# Side-chain variation in a minibinder against a DUF1259 domain-containing protein

A proline set within a helix, directly beside a phenylalanine, marks the site studied on a DUF1259 domain-containing protein from Bacillota. The binder was a 93-residue minibinder. All structures and binding effects described here were computed, not measured.

Target sequence, possibly a single domain of the protein: MSKDLHCQCNDPHCPRKLCNKFANILDSSIITSQADLCVVTRVRDISPTILGIPTRSPLVINALFSFELIEGGDEALNLGETVILQEEINPFISVLRALGLQVTALHNHWLFDNPRLFYIHFHLYQLGLL

Starting binder sequence: GKTTVIDRPGSADDKIDGSKFSFAVGLEGGIFLRVQLDVDGNNVTVTVRIYVDEDEDDKVIDRLKRLITRATAKALKQNDVIIVFTVIRLPNN

Predicted starting complex, target first:
């Protein structure tokens, strides 16, 4: 059981310290920080319109990233989903695949957006702690 | 296309350029990568920040850079690519 209710861990690989490190690396906000699960979020600094109306809604410009520790922390499931611009898609897929990540979904959410917005999902299951 | 590799200093306090596409992954051994993509036509800049414990072995870091470079150059062989590496050593606390 890797869950710690009152962890005061000095180990740099303590799950609570890992989630804070991940959030700081991504300059992001923590949504969930548990013994075996870390979810962080950030918005992109882009200025799209929906129905011709500028929006800052995270429903439109958000990115979410998570890791989940498996098998007592020896393995991890990494998930990502984020807004992406059309011109970024193919180079990003190539970089993801070069780093061993798998693209699992690519789609739009909005019919009346400008610029055209897509949402890409990717994941990686790996042996070894983060 | 041509692939160029640059090593650049950086700080753990450097913020993400929110106008660019960025993501991060955790690797074995407590290593994290933060990757930024900047696309300008056929020119692609891939900025890779490697976060390691302060005592991490330089040989591990050098091998990781070589692996990332080979894989990225192969995946983006049709593009002119700049790969920028920054190594960030984080305190153990």
């Amino acid at each position: 059981m890797s869950k710690d209710l009152h962890c005061q861990c000095n180990d740099p690989h303590c799950p609570r310290k890992l989630c804070n490190k991940f959030a700081n690396i991504l300059d992001s906000s923590i949504i969930t920080s548990q013994a075996d699960l870390c979810v962080v979020t950030r918005v992109r600094d882009i200025s799209p319109t929906i129905l011709g109306i500028p929006t800052r809604s995270p429903l439109v410009i958000n990115a979410l990233f998570s890791f989940e520790l498996i098998e007592g922390g020896d393995e991890a499931l990494n998930l990502g989903e984020t807004v992406i611009l059309q011109e970024e898609i193919n180079p990003f897929i190539s970089v993801l695949r070069a780093l061993g990540l798998q693209v699992t979904a690519l789609h739009n959410h909005w019919l009346f957006d400008n610029p055209r917005l897509f949402y890409i999902h990717f994941h990686l299951y790996q042996l070894g702690l983060l | 296309g041509k692939t160029t590799v640059i090593d650049r200093p950086g700080s753990a306090d450097d913020k993400i350029d929110g106008s660019k596409f960025s993501f991060a992954v955790g690797l074995e051994g407590g290593i994290f990568l933060r990757v930024q993509l900047d696309v300008d036509g056929n020119n692609v800049t891939v900025t890779v920040r490697i976060y390691v414990d302060e005592d991490e072995d330089d040989k591990v870091i050098d091998r990781l850079k070589r692996l990332i470079t080979r894989a990225t150059a192969k995946a983006l062989k049709q593009n002119d690519v700049i790969i920028v590496f920054t190594v960030i050593r984080l305190p153990n606390n």

In the starting complex, that proline, target P91, lay against binder L37, V39, V44 and L76, while the neighboring F92 met binder F21, F23 and L37. Another helical stretch of the target, around K21 and I25, was covered by strand residues including binder F32, R34 and Y51. A binder loop carrying G18 and S19 formed hydrogen bonds with target D45 and R44. Each variant was made from the best design so far and compared with it.

(1) Mutation of S to T at position 19 was predicted to be neutral. This loop residue hydrogen-bonded to target R44 through its backbone, an interaction that threonine retained. The added methyl group apparently mattered little to a bond made by the main chain, and the starting design was kept.

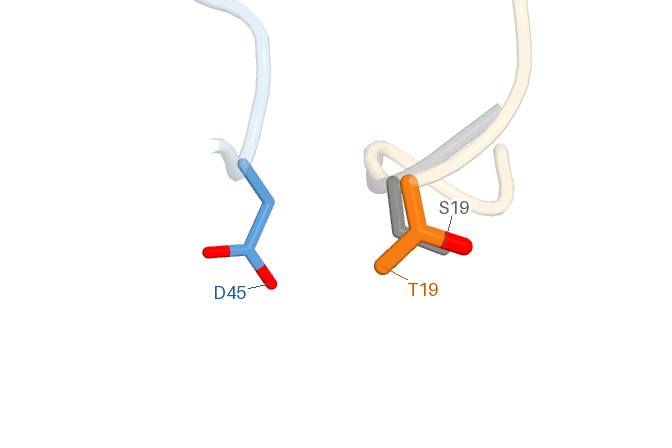
S to T at binder position 19, with the old side chain in gray, the new one in orange and target D45 in blue. Only one of the repeated predictions is pictured each time, with dashes for its possible hydrogen bonds; the description keeps to bonds found in a majority of the models.

(2) Changing I to W at position 16, in the same loop, left predicted binding about the same. Isoleucine had rested against target L26, D27 and R42, whereas tryptophan only grazed target I25. The original packing was therefore probably of modest value. The mutation was not retained.

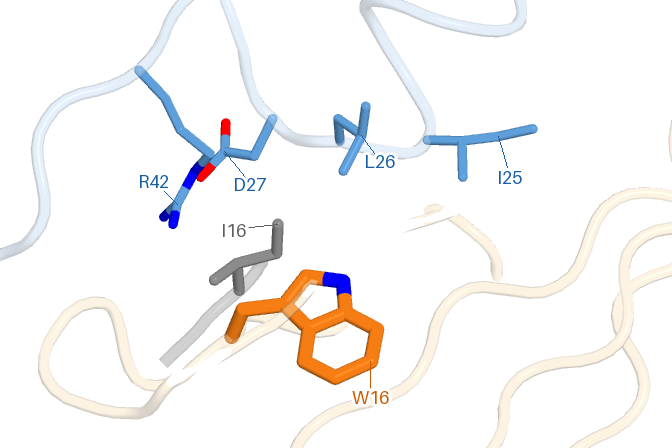
I to W at position 16, with target I25, L26, D27 and R42.

(3) The variant with G to Y at position 18 was a poorer predicted binder and was set aside. Tyrosine preserved the backbone hydrogen bond with target D45 and added both packing and a hydrogen bond to target D27. However, binder I16 lost contact with target L26 and R42, and binder A24 with target F22. A bulky residue in place of flexible glycine may have shifted the loop at its neighbors' expense.

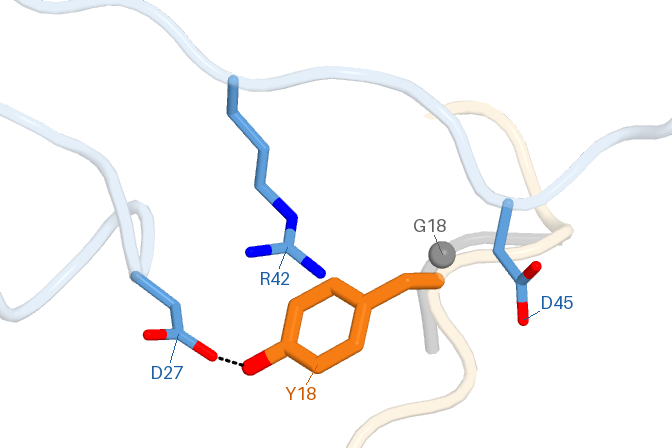
G to Y at position 18, beside target D27, R42 and D45.

(4) The calculation was indifferent to G to N at position 30, in strand 3. Glycine had only brushed target H13 and K21, and asparagine likewise barely reached K21, so its amide found no firm partner. The starting sequence remained the best design so far.

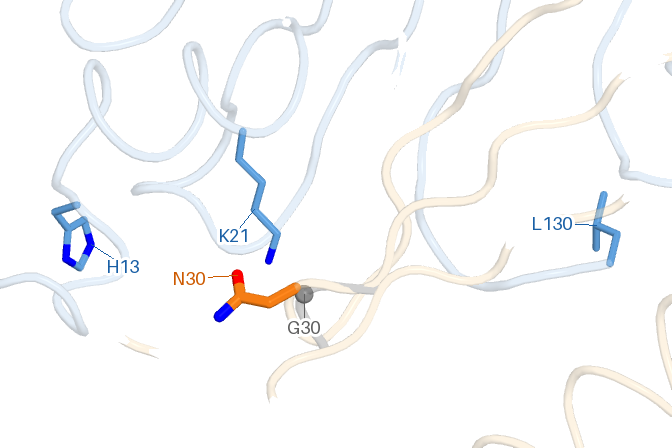
G to N at position 30, with target H13, K21 and L130.

(5) Together, R to L at position 34 and T to L at position 72 were predicted to strengthen binding greatly. In strand 3, L34 gave up the arginine's hydrogen bond to the backbone of target I25 but still packed against that residue. In the binder helix, where threonine had scarcely touched target A98, L72 reached target V95. Binder F23 also gained contact with V95. Both mutations put hydrocarbon against a nonpolar surface, a plausible source of the gain, although neither was tested alone. Both were carried forward.

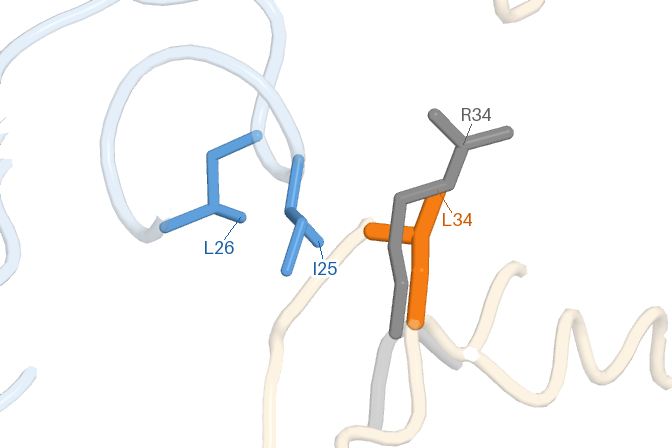
R to L at position 34, next to target I25 and L26.

(6) Predicted binding changed little with L to M at position 76. Leucine at this helix position had contacted target P91, and the flexible methionine extended to S94 and V95 as well. It appeared to be an acceptable nonpolar substitute with no advantage, and leucine stayed.

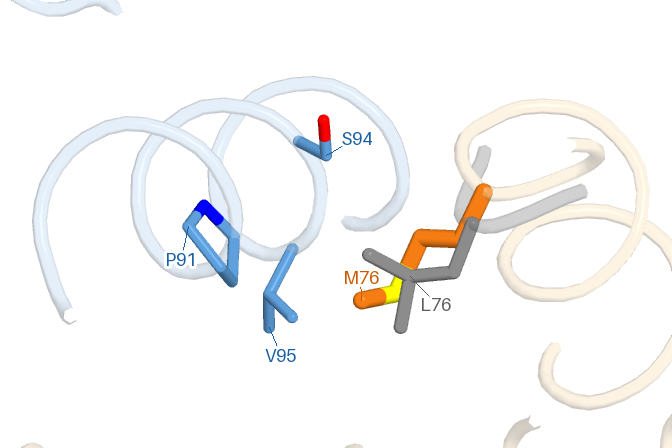
L to M at position 76, with target P91, S94 and V95.

(7) Combining F to Y at position 23 with L to A at position 72 was strongly disfavored by the calculation. In strand 2, Y23 kept target L96 and F122 but exchanged F92, V95 and L99 for F65 and L101. Binder A72 lost target V95 and made no lasting contact. A hydroxyl in a hydrophobic pocket and a gap left by the shorter side chain could each be costly, but their effects were not separated. Neither mutation was kept.

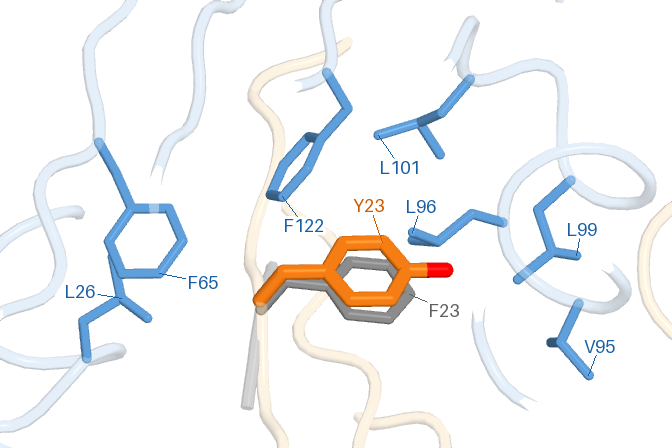
F to Y at position 23, among target F65, V95, L96, L99, L101 and F122.

(8) A variant carrying L to V at position 37 and L to Y at position 90 was predicted to bind about as well as the best design so far. In strand 3, valine held target F92 and V95 but no longer reached P91. In strand 5, tyrosine lay against target K21 as leucine had. Most of the packing survived, which may explain the tolerance, and the pair was not adopted.

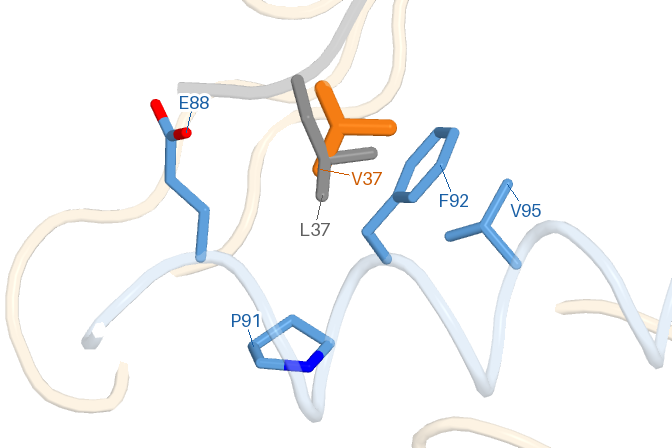
L to V at position 37, with target E88, P91, F92 and V95.

(9) Mutation of L to W at position 76 gave a far poorer predicted binder and was discarded. Tryptophan touched target P91, S94 and V95, just as the tolerated methionine had, so these contacts alone did not explain the result. Elsewhere, binder S19, F32 and V39 parted from target D45, L130 and E88, respectively. The large, rigid ring may have altered how the whole binder was seated.

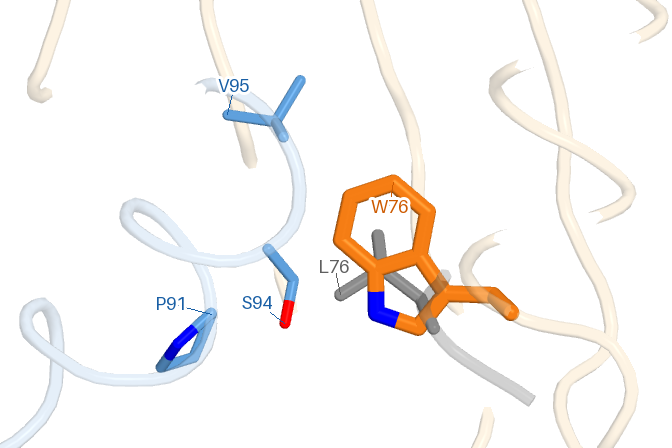
L to W at position 76, beside target P91, S94 and V95.

(10) Introducing L to D at position 90 had no appreciable predicted effect. Leucine's packing against target K21 disappeared, and aspartate formed no stable interaction with that lysine despite the opposite charge. With tyrosine also tolerated in variant 8, this position seemed to contribute little. Leucine was left in place.

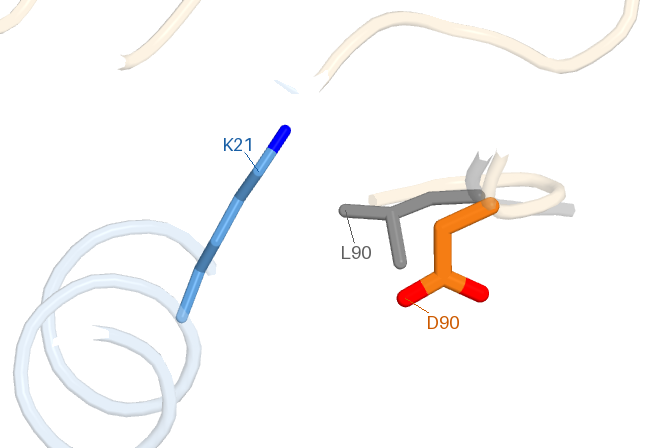
L to D at position 90, with target K21.

(11) Binding was predicted to weaken with L to E at position 76. Where leucine had packed against target P91, glutamate only skimmed P91 and S94. New contacts from binder L37 to target E88 and from binder V46 to target V95 did not make up the difference. A carboxylate was probably a poor match for the nonpolar proline ring, and the mutation was dropped.

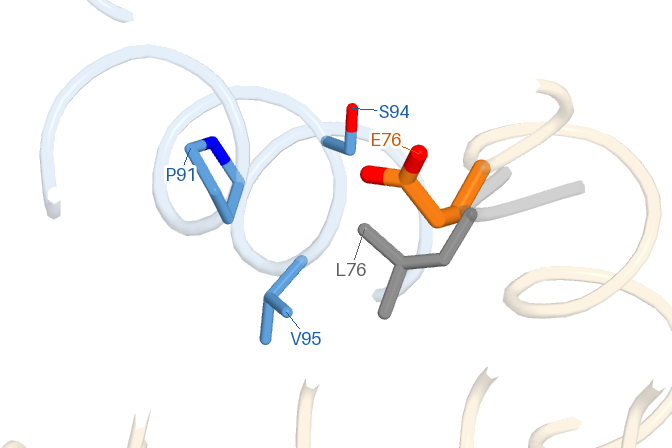
L to E at position 76, near target P91, S94 and V95.

(12) The pairing of Y to Q at position 51 with L to A at position 76 was predicted to be deleterious. In strand 4, glutamine stayed against target I25 and added hydrogen bonds to target N24 and the K21 backbone. Alanine, however, had no persistent contact, and binder V39, V44 and A75 lost target E88, P91 and S94, respectively. Loosening along this target helix may have outweighed the new hydrogen bonds, though the loss cannot be assigned to either mutation. Both were set aside.

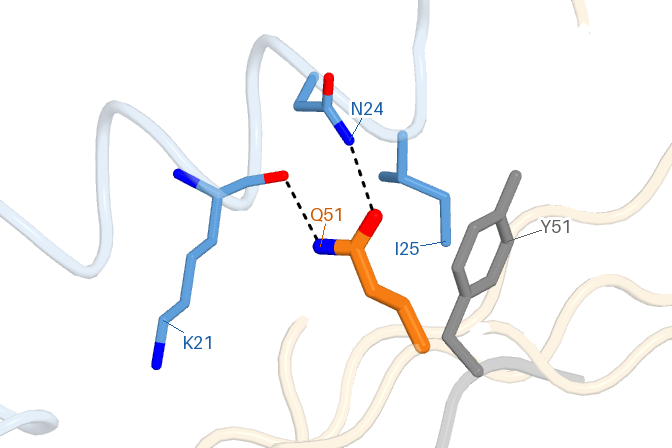
Y to Q at position 51, with target K21, N24 and I25.

(13) With L to F at position 37, the design was predicted to bind worse. The ring kept target P91 and F92 but traded hydrophobic V95 for charged E88, while binder V39 lost target E88 and binder V44 lost target P91. Since the smaller valine had been tolerated in variant 8, crowding was a likely cause. Leucine was retained.

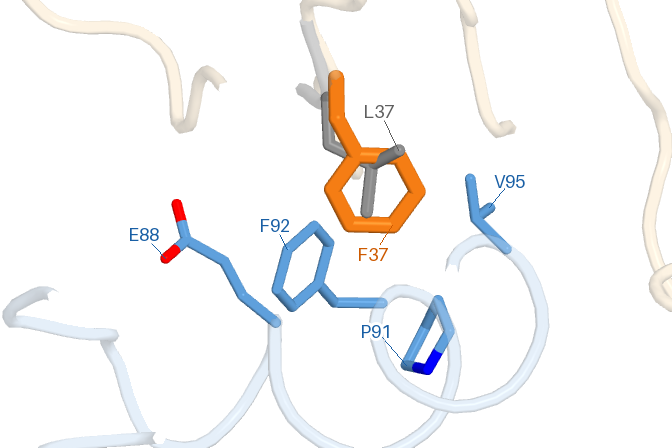
L to F at position 37, among target E88, P91, F92 and V95.

(14) The calculation favored G to L at position 26, in strand 2. Glycine had made only marginal contact with target Q126 and L130. Leucine packed against F67 and A76 on the target's strands, and its backbone hydrogen-bonded to target N78. The adjacent binder V25 also engaged target N78 and L124. Covering this nonpolar patch and securing the strand apparently outweighed losses elsewhere, including the contacts of binder F23 with target V95 and L99. This variant became the best design so far.

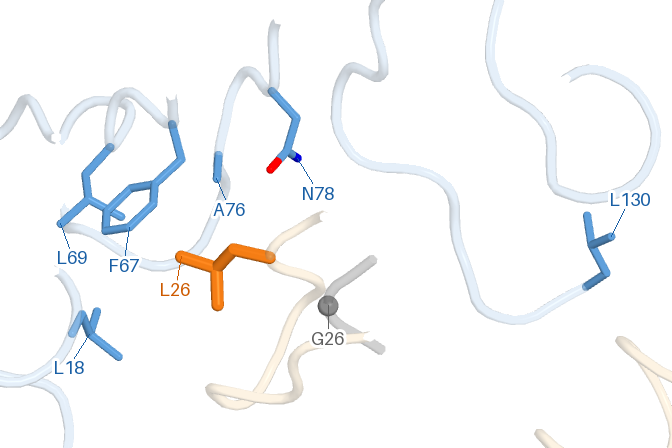
G to L at position 26, with target L18, F67, L69, A76, N78 and L130.

(15) Exchanging one aromatic residue for another, F to W at position 21, was predicted to be neutral. This loop residue kept target R44, T82, I84, F92 and I120, and tryptophan added L96, F122 and a hydrogen bond to the V83 backbone. The contacts did not reveal why the wider footprint brought no benefit, and the mutation was not taken up.

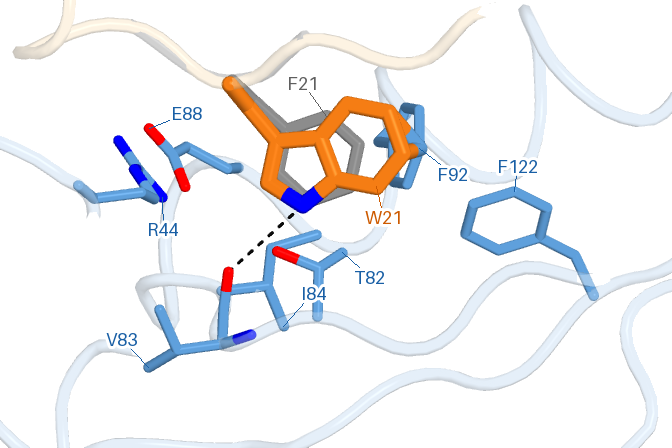
F to W at position 21, among target R44, T82, V83, I84, F92 and F122.

(16) Mutation of L to M at position 64 was neither favored nor disfavored by the calculation. Leucine at this helix position had no consistent partner on the target, while methionine reached L130. That residue ends the target chain in a loop and may be too mobile to offer much. The best design so far was unchanged.

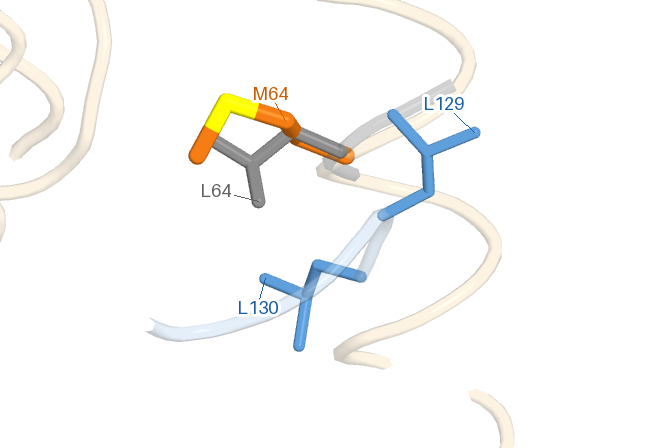
L to M at position 64, beside target L129 and L130.

(17) The variant with F to W at position 23 and Y to M at position 51 was predicted to bind worse and was not kept. Tryptophan retained the phenylalanine's partners and added target L99, and methionine still lay against target I25. Nearby, binder A24 lost target F22 and binder V35 lost target L99. The larger ring may have overfilled its pocket, but removal of the tyrosine could also have been responsible.

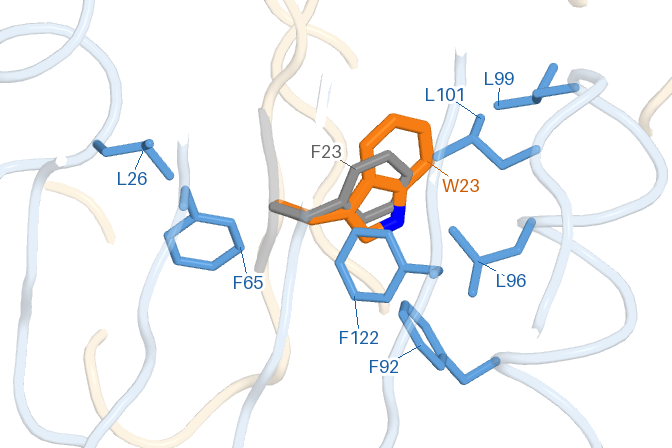
F to W at position 23, with target F65, F92, L96, L99, L101 and F122.

(18) A better predicted binder resulted from F to P at position 21. Proline kept target R44 and F92, gave up T82, I84 and I120, and picked up E88. Binder F23 regained target V95, and binder L76 met target S94. Given that tryptophan's extra contacts had not helped, loop shape may have mattered more here than buried area, with proline restraining the backbone in a suitable conformation. The mutation was carried forward.

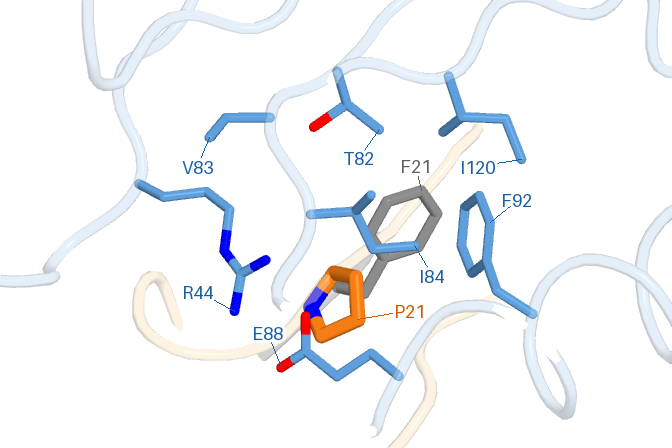
F to P at position 21, among target R44, T82, I84, E88, F92 and I120.

(19) Made together, A to W at position 24 and L to I at position 33 were predicted to weaken binding. In strand 2, tryptophan kept target F22, left target L26 and reached target F65, N78, G80 and F122. Its neighbors lost some of their partners, binder F23 releasing target F65 and binder V25 releasing target N78 and L124. Position 33, in strand 3, only grazed target L99 with either side chain. Competition for space around the tryptophan was a plausible but untested explanation, and neither mutation was retained.

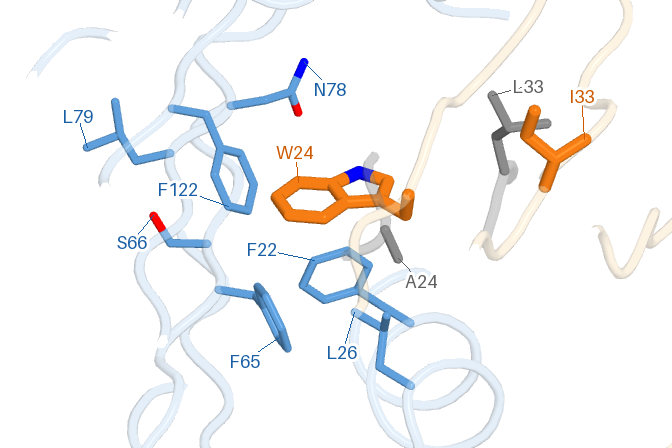
A to W at position 24 and L to I at position 33, with target F22, L26, F65, N78 and F122.

The best design overall was variant 18, which carried F to P at position 21, G to L at position 26, R to L at position 34 and T to L at position 72. It was predicted to bind far better than the starting design, and its interface was modelled with confidence.

Final binder sequence: GKTTVIDRPGSADDKIDGSKPSFAVLLEGGIFLLVQLDVDGNNVTVTVRIYVDEDEDDKVIDRLKRLITRALAKALKQNDVIIVFTVIRLPNN

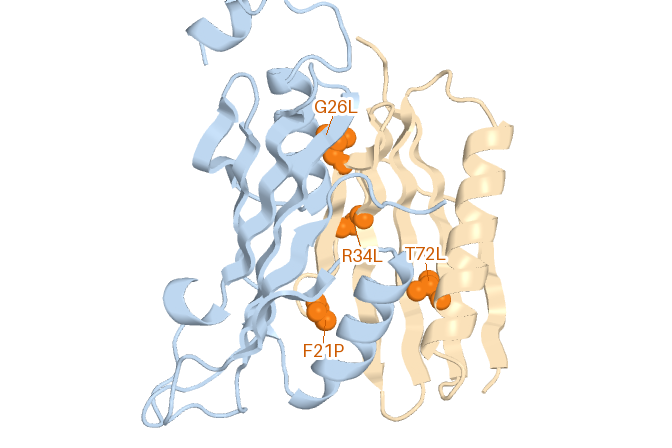
The whole final complex, with the target in pale blue, the binder in pale orange and the side chains that differ from the start as orange spheres.

Against this target, the predictions favor a broad nonpolar face built from side chains of well-matched size. At its center, binder F23 occupies the pocket formed by target F65, F92, V95, L96, L101 and F122. Along the target helix from P91 to L99, they favor medium-sized aliphatic residues, with leucine at binder positions 37, 72 and 76 and methionine tolerated at 76. Around target I25, the preferred design places L34 beside the aromatic F32 and Y51, although the leucines at 34 and 72 showed their benefit only as a pair. Leucine at binder position 26 extends the interface to target F67 and A76, and proline is preferred at position 21, in the loop that hydrogen-bonds to target R44 and D45. Binder positions 16, 19, 30, 64 and 90 accepted the substitutions tried.

The predictions disfavor tyrosine at binder position 18, phenylalanine at 37, and tryptophan or glutamate at 76. Less certainly, because the mutations came in pairs, they also disfavor a larger or more polar ring at 23, tryptophan at 24, replacement of the tyrosine at 51, and alanine at 72 or 76. Overall, they favor filling vacant hydrophobic space without displacing neighboring side chains from the target.